# Shaping a minibinder's interface with TetR

The target is the bacterial regulatory protein TetR.

Target sequence: MGRRRQFDVDEALDAALRTFWEHGFEASSMHTLCEAMQLQPGSVYAAFGPKRDLFTAALRRYTETVSADAVRRITAPASGVQGLRDYFDHLIDAMVDGDRRWGCLITNSLVEFAARDPELSGMVGLHLANLRAAFEAALTRAAAAGELRPGAGAASADLLVAVVQGMNVLAKSRPGRERLRAVADSALAGLVAEPATASSAT

Starting binder: GLTEAEREDPELYELLRAAGKRRGLSEDEIDRQFDRILLRFRRRHPEFGAGREMDEEEYERFQRDFSRELRRDPLVREEERRR

The two are predicted to dock like this:
């Protein structure tokens, strides 16, 4: 075997991803990144290139894992409303007890510098479009099933995307589960029809 | 474990860091300088840095050739002279 197999590229990228997610691009020195990745600097540079390329690789990894999981949760249930509820439940749990306490790596990158960087802007745009499409599909299914209030429909996907971005920012302030739940519940209450018997079943 | 080439790798980075710190550069400025040198090197050596694993011989060649490029940097040359 003539190839080196000294480290798992995905494991190293996950460590870099978490470092960038917690601290941002500028604040994550290569020294800190190499320590988190448990790799020597030359190995990092040989495999991933400069810090900016490592960051791009981490964003792609985030899209392929965290963002893809979000889309899957929204779209998996046959009930569109259940897909929305499952997604927000998971998001809130992750924000309180998990890695989403750092918000969203894509949203953070937009705030930090993606607006002036065409490649990062493209990655952010794709992420937001995929999330919007997932919400649109769930809302379309919910409308077809009579689960939405009059006036709610696929166009409400833009509202949900905006709510999620607001929650990503709020998570970084550690607002607590009740506050995050109140935001999600308020957004869904504006969209979801209330069957008389369902509201009394609590 | 680390190979000998991997154990030598920190010295290359530390030369630039030491030189940059002596000049009062921030960690971010040092990282940008290192990135600039690496990008110049990769343009002349497109076989490296493609996101694939290197075998032992390729890594030894990368280490040798990149350290040569790094040592052309004025900050690194000055730091090496002090050693």
């Amino acid at each position: 075997m003539g190839r080196r197999r000294q480290f798992d590229v995905d494991e190293a990228l996950d460590a870099a991803l978490r470092t960038f997610w917690e601290h941002g691009f500028e604040a994550s020195s290569m020294h800190t990144l190499c320590e988190a990745m448990q790799l020597q600097p030359g190995s990092v540079y040989a495999a991933f290139g400069p810090k900016r390329d490592l960051f791009t690789a981490a964003l792609r990894r985030y899209t392929e894992t965290v963002s893809a999981d979000a889309v899957r949760r929204i779209t998996a249930p046959a009930s569109g409303v259940q897909g929305l509820r499952d997604y927000f439940d998971h998001l809130i749990d992750a924000m309180v007890d998990g890695d989403r306490r750092w918000g969203c790596l894509i949203t953070n990158s937009l705030v930090e510098f993606a607006a002036r960087d065409p490649e990062l802007s493209g990655m952010v745009g794709l992420h937001l479009a995929n999330l919007r499409a997932a919400f649109e599909a769930a809302l379309t299914r919910a409308a077809a099933a009579g689960e939405l209030r009059p006036g709610a429909g696929a166009a409400s996907a833009d509202l949900l995307v905006a709510v999620v971005q607001g929650m990503n920012v709020l998570a970084k302030s550690r607002p607590g589960r009740e506050r995050l739940r109140a935001v999600a519940d308020s957004a869904l209450a504006g969209l979801v029809a209330e069957p008389a018997t369902a509201s009394s079943a609590t | 474990g680390l190979t000998e080439a991997e154990r030598e790798d920190p010295e290359l980075y530390e030369l630039l860091r030491a030189a940059g710190k002596r000049r009062g550069l921030s960690e971010d400025e040092i990282d940008r300088q290192f990135d600039r040198i690496l990008l110049r090197f990769r343009r002349r050596h497109p076989e490296f840095g493609a996101g694939r694993e290197m075998d032992e011989e390729e890594y030894e060649r990368f280490q040798r050739d990149f350290s040569r490029e790094l040592r052309r940097d004025p900050l690194v040359r000055e730091e090496e002279r002090r050693r």

Every structure and change in binding described here is predicted by computation, not measured.

## Helix 2 and its neighbours

With binder Asp35 to Glu, the modelled complex seems more loosely bound than the starting design, which remains the current lead. Asp35, in helix 2, rests against target Pro50 and hydrogen-bonds to the backbone of target Lys51. Glutamate keeps the charge but is one carbon longer, and the variant yields no reliable pose. Reaching that backbone may require a particular side-chain length.

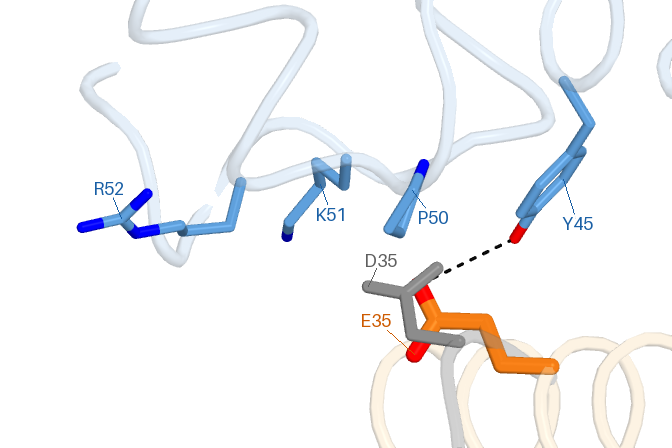
Binder Asp35 to Glu, with the old side chain in gray, the new one in orange and target Tyr45, Pro50, Lys51 and Arg52 in blue. Only one of the repeated predictions is pictured each time, with dashes for its possible hydrogen bonds; a bond that most other predictions lack is treated as absent in the text.

The Met54 to Asp variant is predicted to bind the target worse. Met54, in the binder's loop between helices 2 and 3, lies against target Ala46. The aspartate cannot be placed with confidence, but a charge is probably a poor partner for alanine's methyl group.

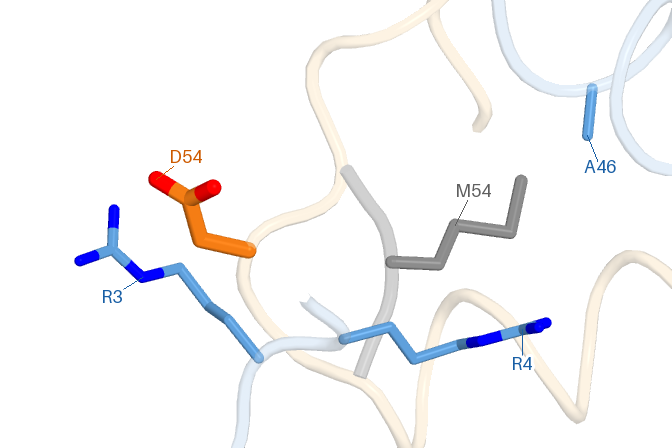
Binder Met54 to Asp, overlaid on the earlier design's pose, with target Arg3, Arg4 and Ala46.

The computed interface for Arg17 to Lys, in binder helix 1, is likely worse than the current lead's. Arg17 leans on target His31, whereas the lysine's placement is uncertain. Both are positive, so arginine's reach or flat guanidinium group may be what suits the histidine ring.

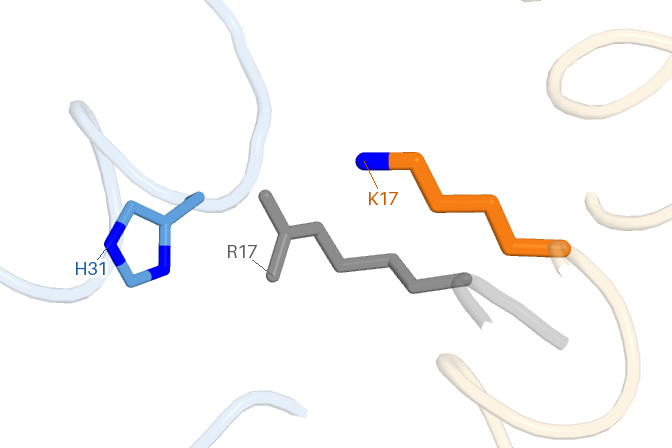
Binder Arg17 to Lys, beside target His31.

For the Asp35 to Ala variant, predicted affinity declines sharply. No dependable pose emerges, but alanine cannot make the side-chain hydrogen bond to the backbone of target Lys51, which plausibly contributes to the loss.

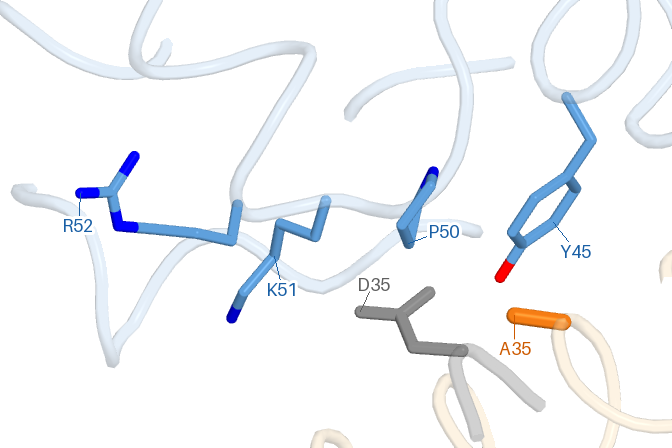
Binder Asp35 to Ala, with target Tyr45, Pro50, Lys51 and Arg52.

Once Leu38 in helix 2 is mutated to Tyr, binding is expected to increase, and this variant becomes the current lead. Both side chains touch target Tyr45, Gly49 and Pro50, but a broad ring may cover that surface better. Elsewhere, binder Asp28 gains a salt bridge with target Lys51, binder Asp35 a hydrogen bond to target Tyr45, and binder Arg52 a contact with target Val9. Binder Gly51 loses its backbone hydrogen bond to target Ala47.

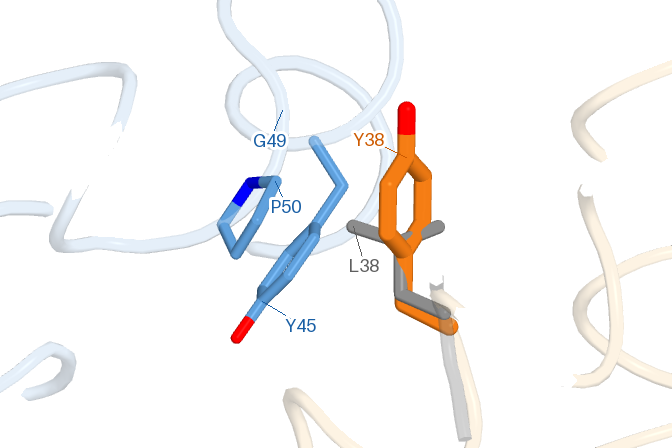
Binder Leu38 to Tyr, with target Tyr45, Gly49 and Pro50.

## The loop before helix 3

After binder Arg52 to Gly, the modelled interface is plausibly as stable as before, and the lead keeps its arginine. Arg52 contacts target Val9 and forms a salt bridge with target Asp10, while glycine only grazes target Arg4 and Ala47. The lost contacts seem to be worth little, perhaps because water competes for the charges.

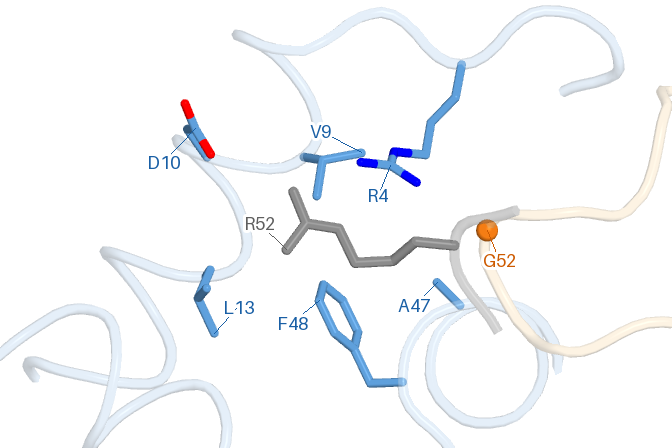
Binder Arg52 to Gly, with target Arg4, Val9, Asp10 and Ala47.

With Met54 to Tyr and Phe62 to Ile together, the predicted complex seems more loosely bound. Binder Met54 and Phe62, the latter in helix 3, both sit against target Ala46. Tyr54 merely brushes target Arg4 and Ala46, Ile62 makes no lasting contact, and binder Arg52 leaves target Val9. Thinner packing around target Ala46 is a likely cause, though neither mutation can be blamed alone.

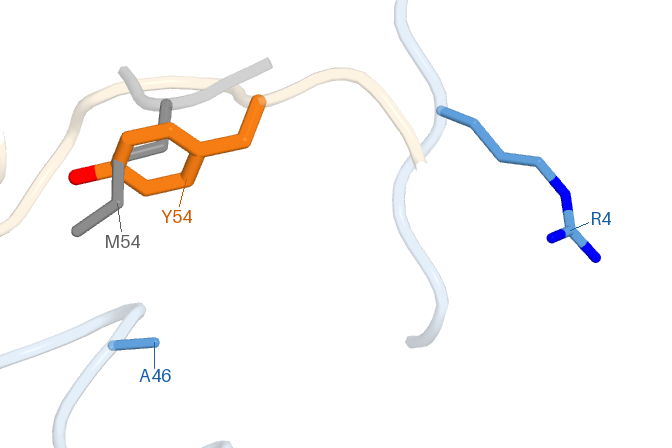
Binder Met54 to Tyr, with target Arg4 and Ala46.

The Gly51 to Val variant is modelled as binding the target worse. Valine settles against target Ala46 and Ala47, which glycine hardly reaches, but binder Arg52 loses target Val9 and binder Met54 loses target Ala46. The loop may depend on backbone shapes that glycine adopts more easily.

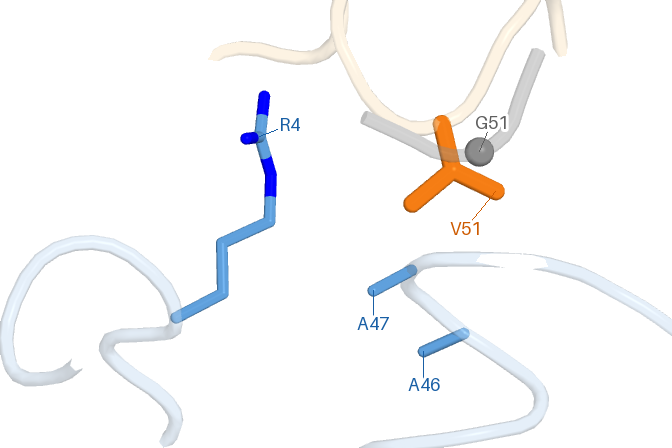
Binder Gly51 to Val, with target Arg4, Ala46 and Ala47.

## Around target Tyr45

The predicted interface for Asp35 to Trp is likely worse than the current lead's. Tryptophan covers target Tyr45, Gly49 and Pro50 but gives up the hydrogen bond to Tyr45, and the pose shifts. Binder Glu6 and Asp9 now reach target Gln40, and binder Phe62 meets target Gly42. However, binder Tyr13 loses target Met30, and binder Asp31 loses both target Ser29 and its salt bridge with target Lys51. The bulky ring appears to push the binder into a less favourable position.

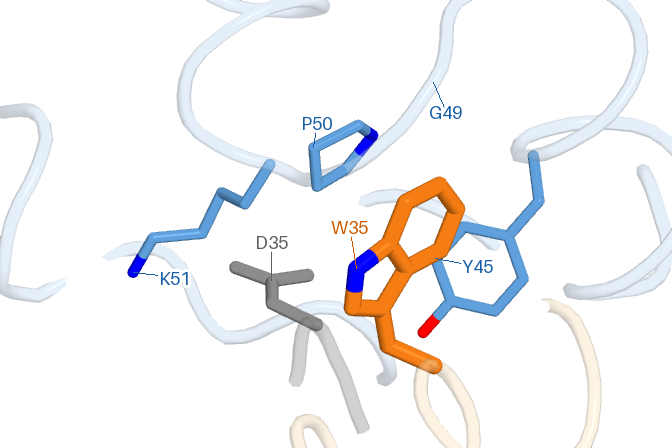
Binder Asp35 to Trp, with target Tyr45, Gly49, Pro50 and Lys51.

For the Phe34 to Leu variant, computed affinity improves greatly, and this helix 2 mutation joins Tyr38 in the current lead. Either residue presses on target Tyr45. Binder Phe66 gains contact with target Gly42, while binder Asp28 loses its salt bridge with target Lys51 and binder Arg52 leaves target Val9. The smaller leucine may let the helices seat better, but the contacts do not explain so large a gain.

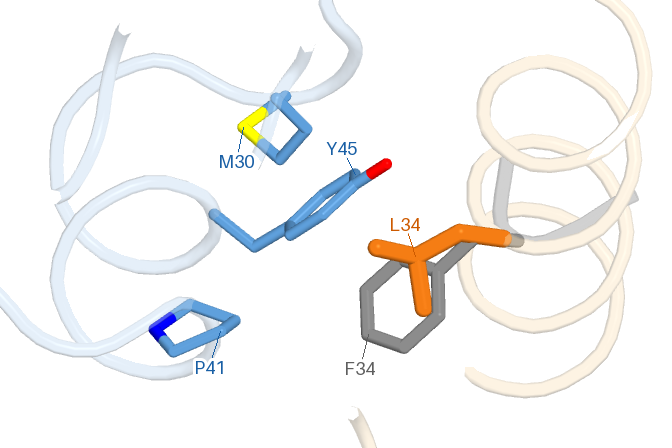
Binder Phe34 to Leu, with target Met30, Pro41 and Tyr45.

Once loop residue Gly51 becomes His, binding is expected to decrease relative to the current lead. Where glycine only skims the surface, histidine contacts target Ala46 through Gly49 and hydrogen-bonds to the backbones of target Tyr45, Ala46 and Gly49. Yet binder Tyr59 loses its hydrogen bond to target Ser43, and binder Gln63 leaves target Gly42. As with valine, local gains seem to come at a greater cost elsewhere.

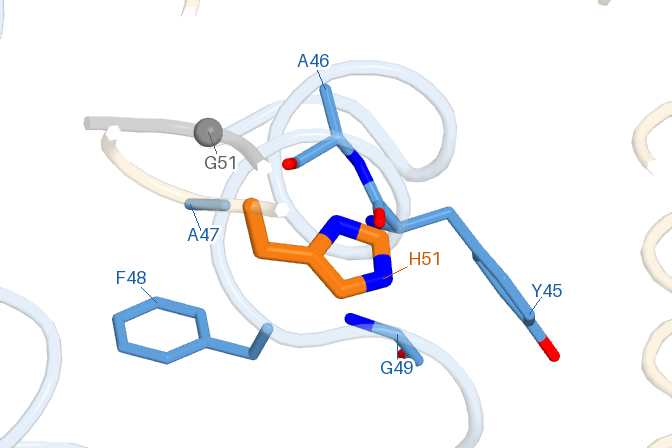
Binder Gly51 to His, with target Tyr45, Ala46, Ala47, Phe48 and Gly49.

After Asp35 to Asn and Phe62 to Glu, the modelled interface is plausibly far less stable. Binder Asp35 hydrogen-bonds to target Tyr45 and the backbone of target Lys51, whereas Asn35 scarcely meets target Tyr45 and Pro50. Binder Phe62 covers target Tyr45 and Ala46, whereas Glu62 finds no steady partner. New contacts from binder Leu34 to target Met30, and from binder Phe48 to target Tyr45 and Ala46, do not compensate. Polar and nonpolar contacts disappear together, so their costs cannot be separated.

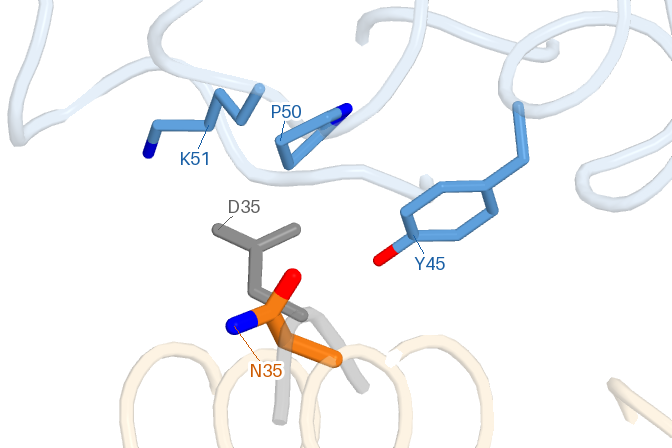
Binder Asp35 to Asn, with target Tyr45, Pro50 and Lys51.

## Helices 1 and 3 and nearby positions

With Tyr13 to Trp in helix 1 and Tyr59 to Thr in helix 3, the computed complex seems more loosely bound. Tyr13 touches target Met30, His31 and Pro41 and hydrogen-bonds to the His31 backbone. Tryptophan, lacking the hydroxyl, lies instead on target Pro41, Gly42 and Tyr45. Tyr59 contacts target Arg4, Arg5, Ser43 and Ala46 and hydrogen-bonds to the serine, while the short threonine just grazes the alanine. Binder Phe66 also loses target Gly42. Either mutation, or both, could be responsible.

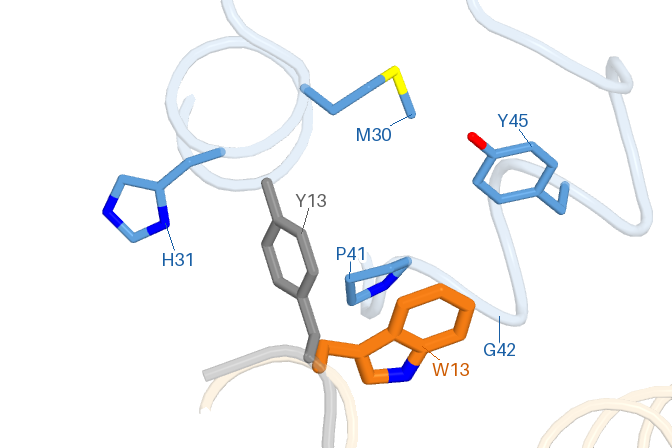
Binder Tyr13 to Trp, with target Met30, His31, Pro41, Gly42 and Tyr45.

The variant combining Asp9 to Val and Asp28 to Ala is predicted to bind the target better, and both mutations enter the current lead. In helix 1, Val9 trades aspartate's hydrogen bond to the target Gly42 backbone for packing against target Pro41 and Gly42. In helix 2, Ala28 removes a negative charge near target Glu26. Binder Leu2 gains contact with target Gln40, binder Gln63 moves its hydrogen bond from target Ser43 to the Gly42 backbone, and binder Asp35 loses a backbone hydrogen bond to target Tyr45. Nonpolar packing and reduced repulsion may both help, but neither is tested alone.

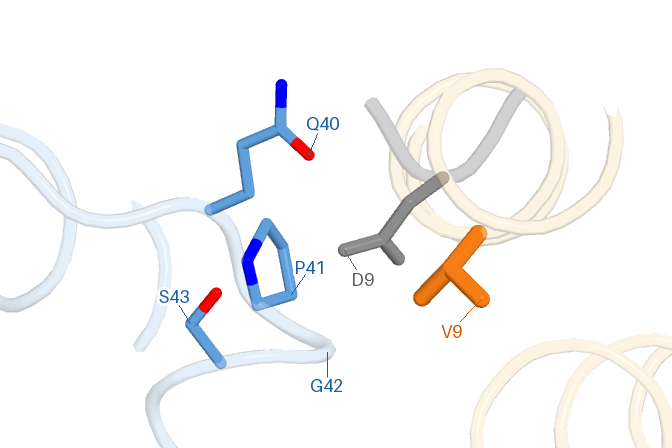
Binder Asp9 to Val, with target Gln40, Pro41, Gly42 and Ser43.

The predicted interface for Tyr59 to Phe is likely on a par with the current lead's, so tyrosine stays. Tyr59 contacts target Arg5 and Ala46 and hydrogen-bonds to target Ser43, while phenylalanine simply rests on target Ser43 and Ala46. Binder Asp31 also stops packing against target Lys51, and binder Gln63 loses its hydrogen bond to target Gly42. The ring seems to matter more than the hydroxyl.

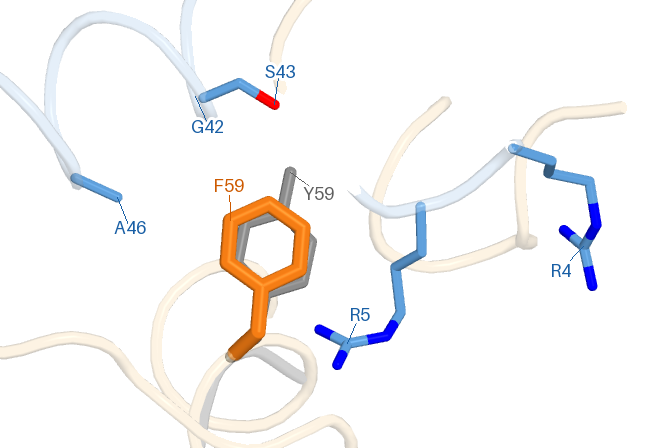
Binder Tyr59 to Phe, with target Arg4, Arg5, Gly42, Ser43 and Ala46.

For the Met54 to Trp variant, predicted affinity holds steady, and the mutation is not kept. In this lead, Met54 only brushes target Arg3, Arg4, Arg5 and Ala46. Tryptophan makes firmer contact with the alanine, suggesting that this loop position tolerates bulk without profiting from it.

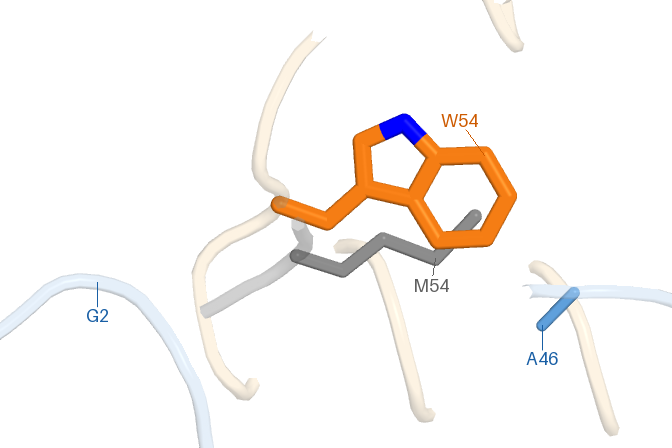
Binder Met54 to Trp, with target Gly2 and Ala46.

Once Pro10 in helix 1 becomes Leu, binding is expected to stay level, leaving the current lead unchanged. Pro10 touches target Gln40, whereas leucine meets target Pro41, which binder Val9 then loses. The exchange appears to cancel out.

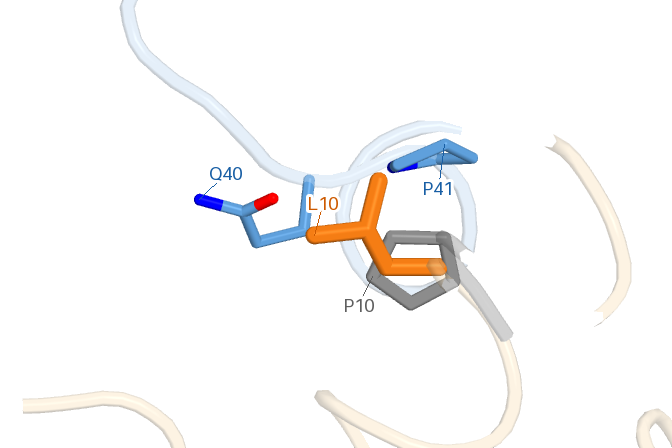
Binder Pro10 to Leu, with target Gln40 and Pro41.

## The interface as a whole

The best design carries Asp9 to Val, Asp28 to Ala, Phe34 to Leu and Leu38 to Tyr. Its interface is modelled with confidence, and it is predicted to bind far better than the start.

Final binder: GLTEAEREVPELYELLRAAGKRRGLSEAEIDRQLDRIYLRFRRRHPEFGAGREMDEEEYERFQRDFSRELRRDPLVREEERRR

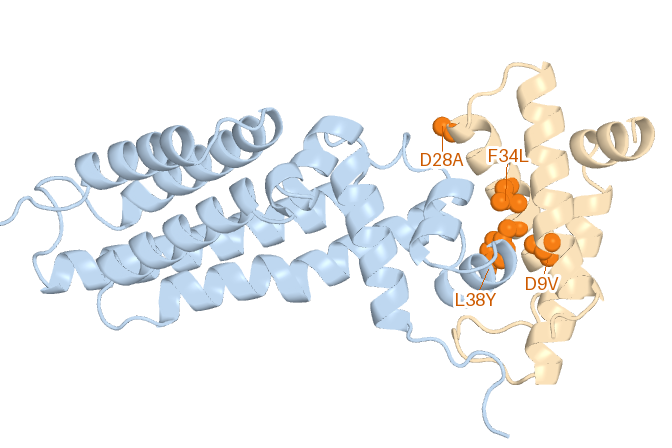
The final complex, with the target pale blue, the binder pale orange and the side chains that differ from the start as orange spheres.

The predictions favour a binder whose helix 2 fits around target Tyr45 and Pro50, with leucine at 34, aspartate at 35 and tyrosine at 38. Asp35 supplies hydrogen bonds to target Tyr45 and the Lys51 backbone, while binder Asp31 pairs with that lysine's charge. On helix 1, they favour Arg17 against target His31 and, on the evidence of paired mutations only, Tyr13 beside it and nonpolar Val9 over target Pro41 and Gly42. The same caution applies to a small neutral residue at 28 and to aromatic rings at 59 and 62, which flank target Ala46.

They disfavour replacing binder Asp35, even with glutamate, adding bulk at Gly51, putting aspartate at 54 and, probably, leaving a negative charge near target Glu26. Binder positions 10 and 52 appear more forgiving. Added contacts alone are a poor guide to predicted binding, so judge each side chain by what the rest of the interface gains or loses with it.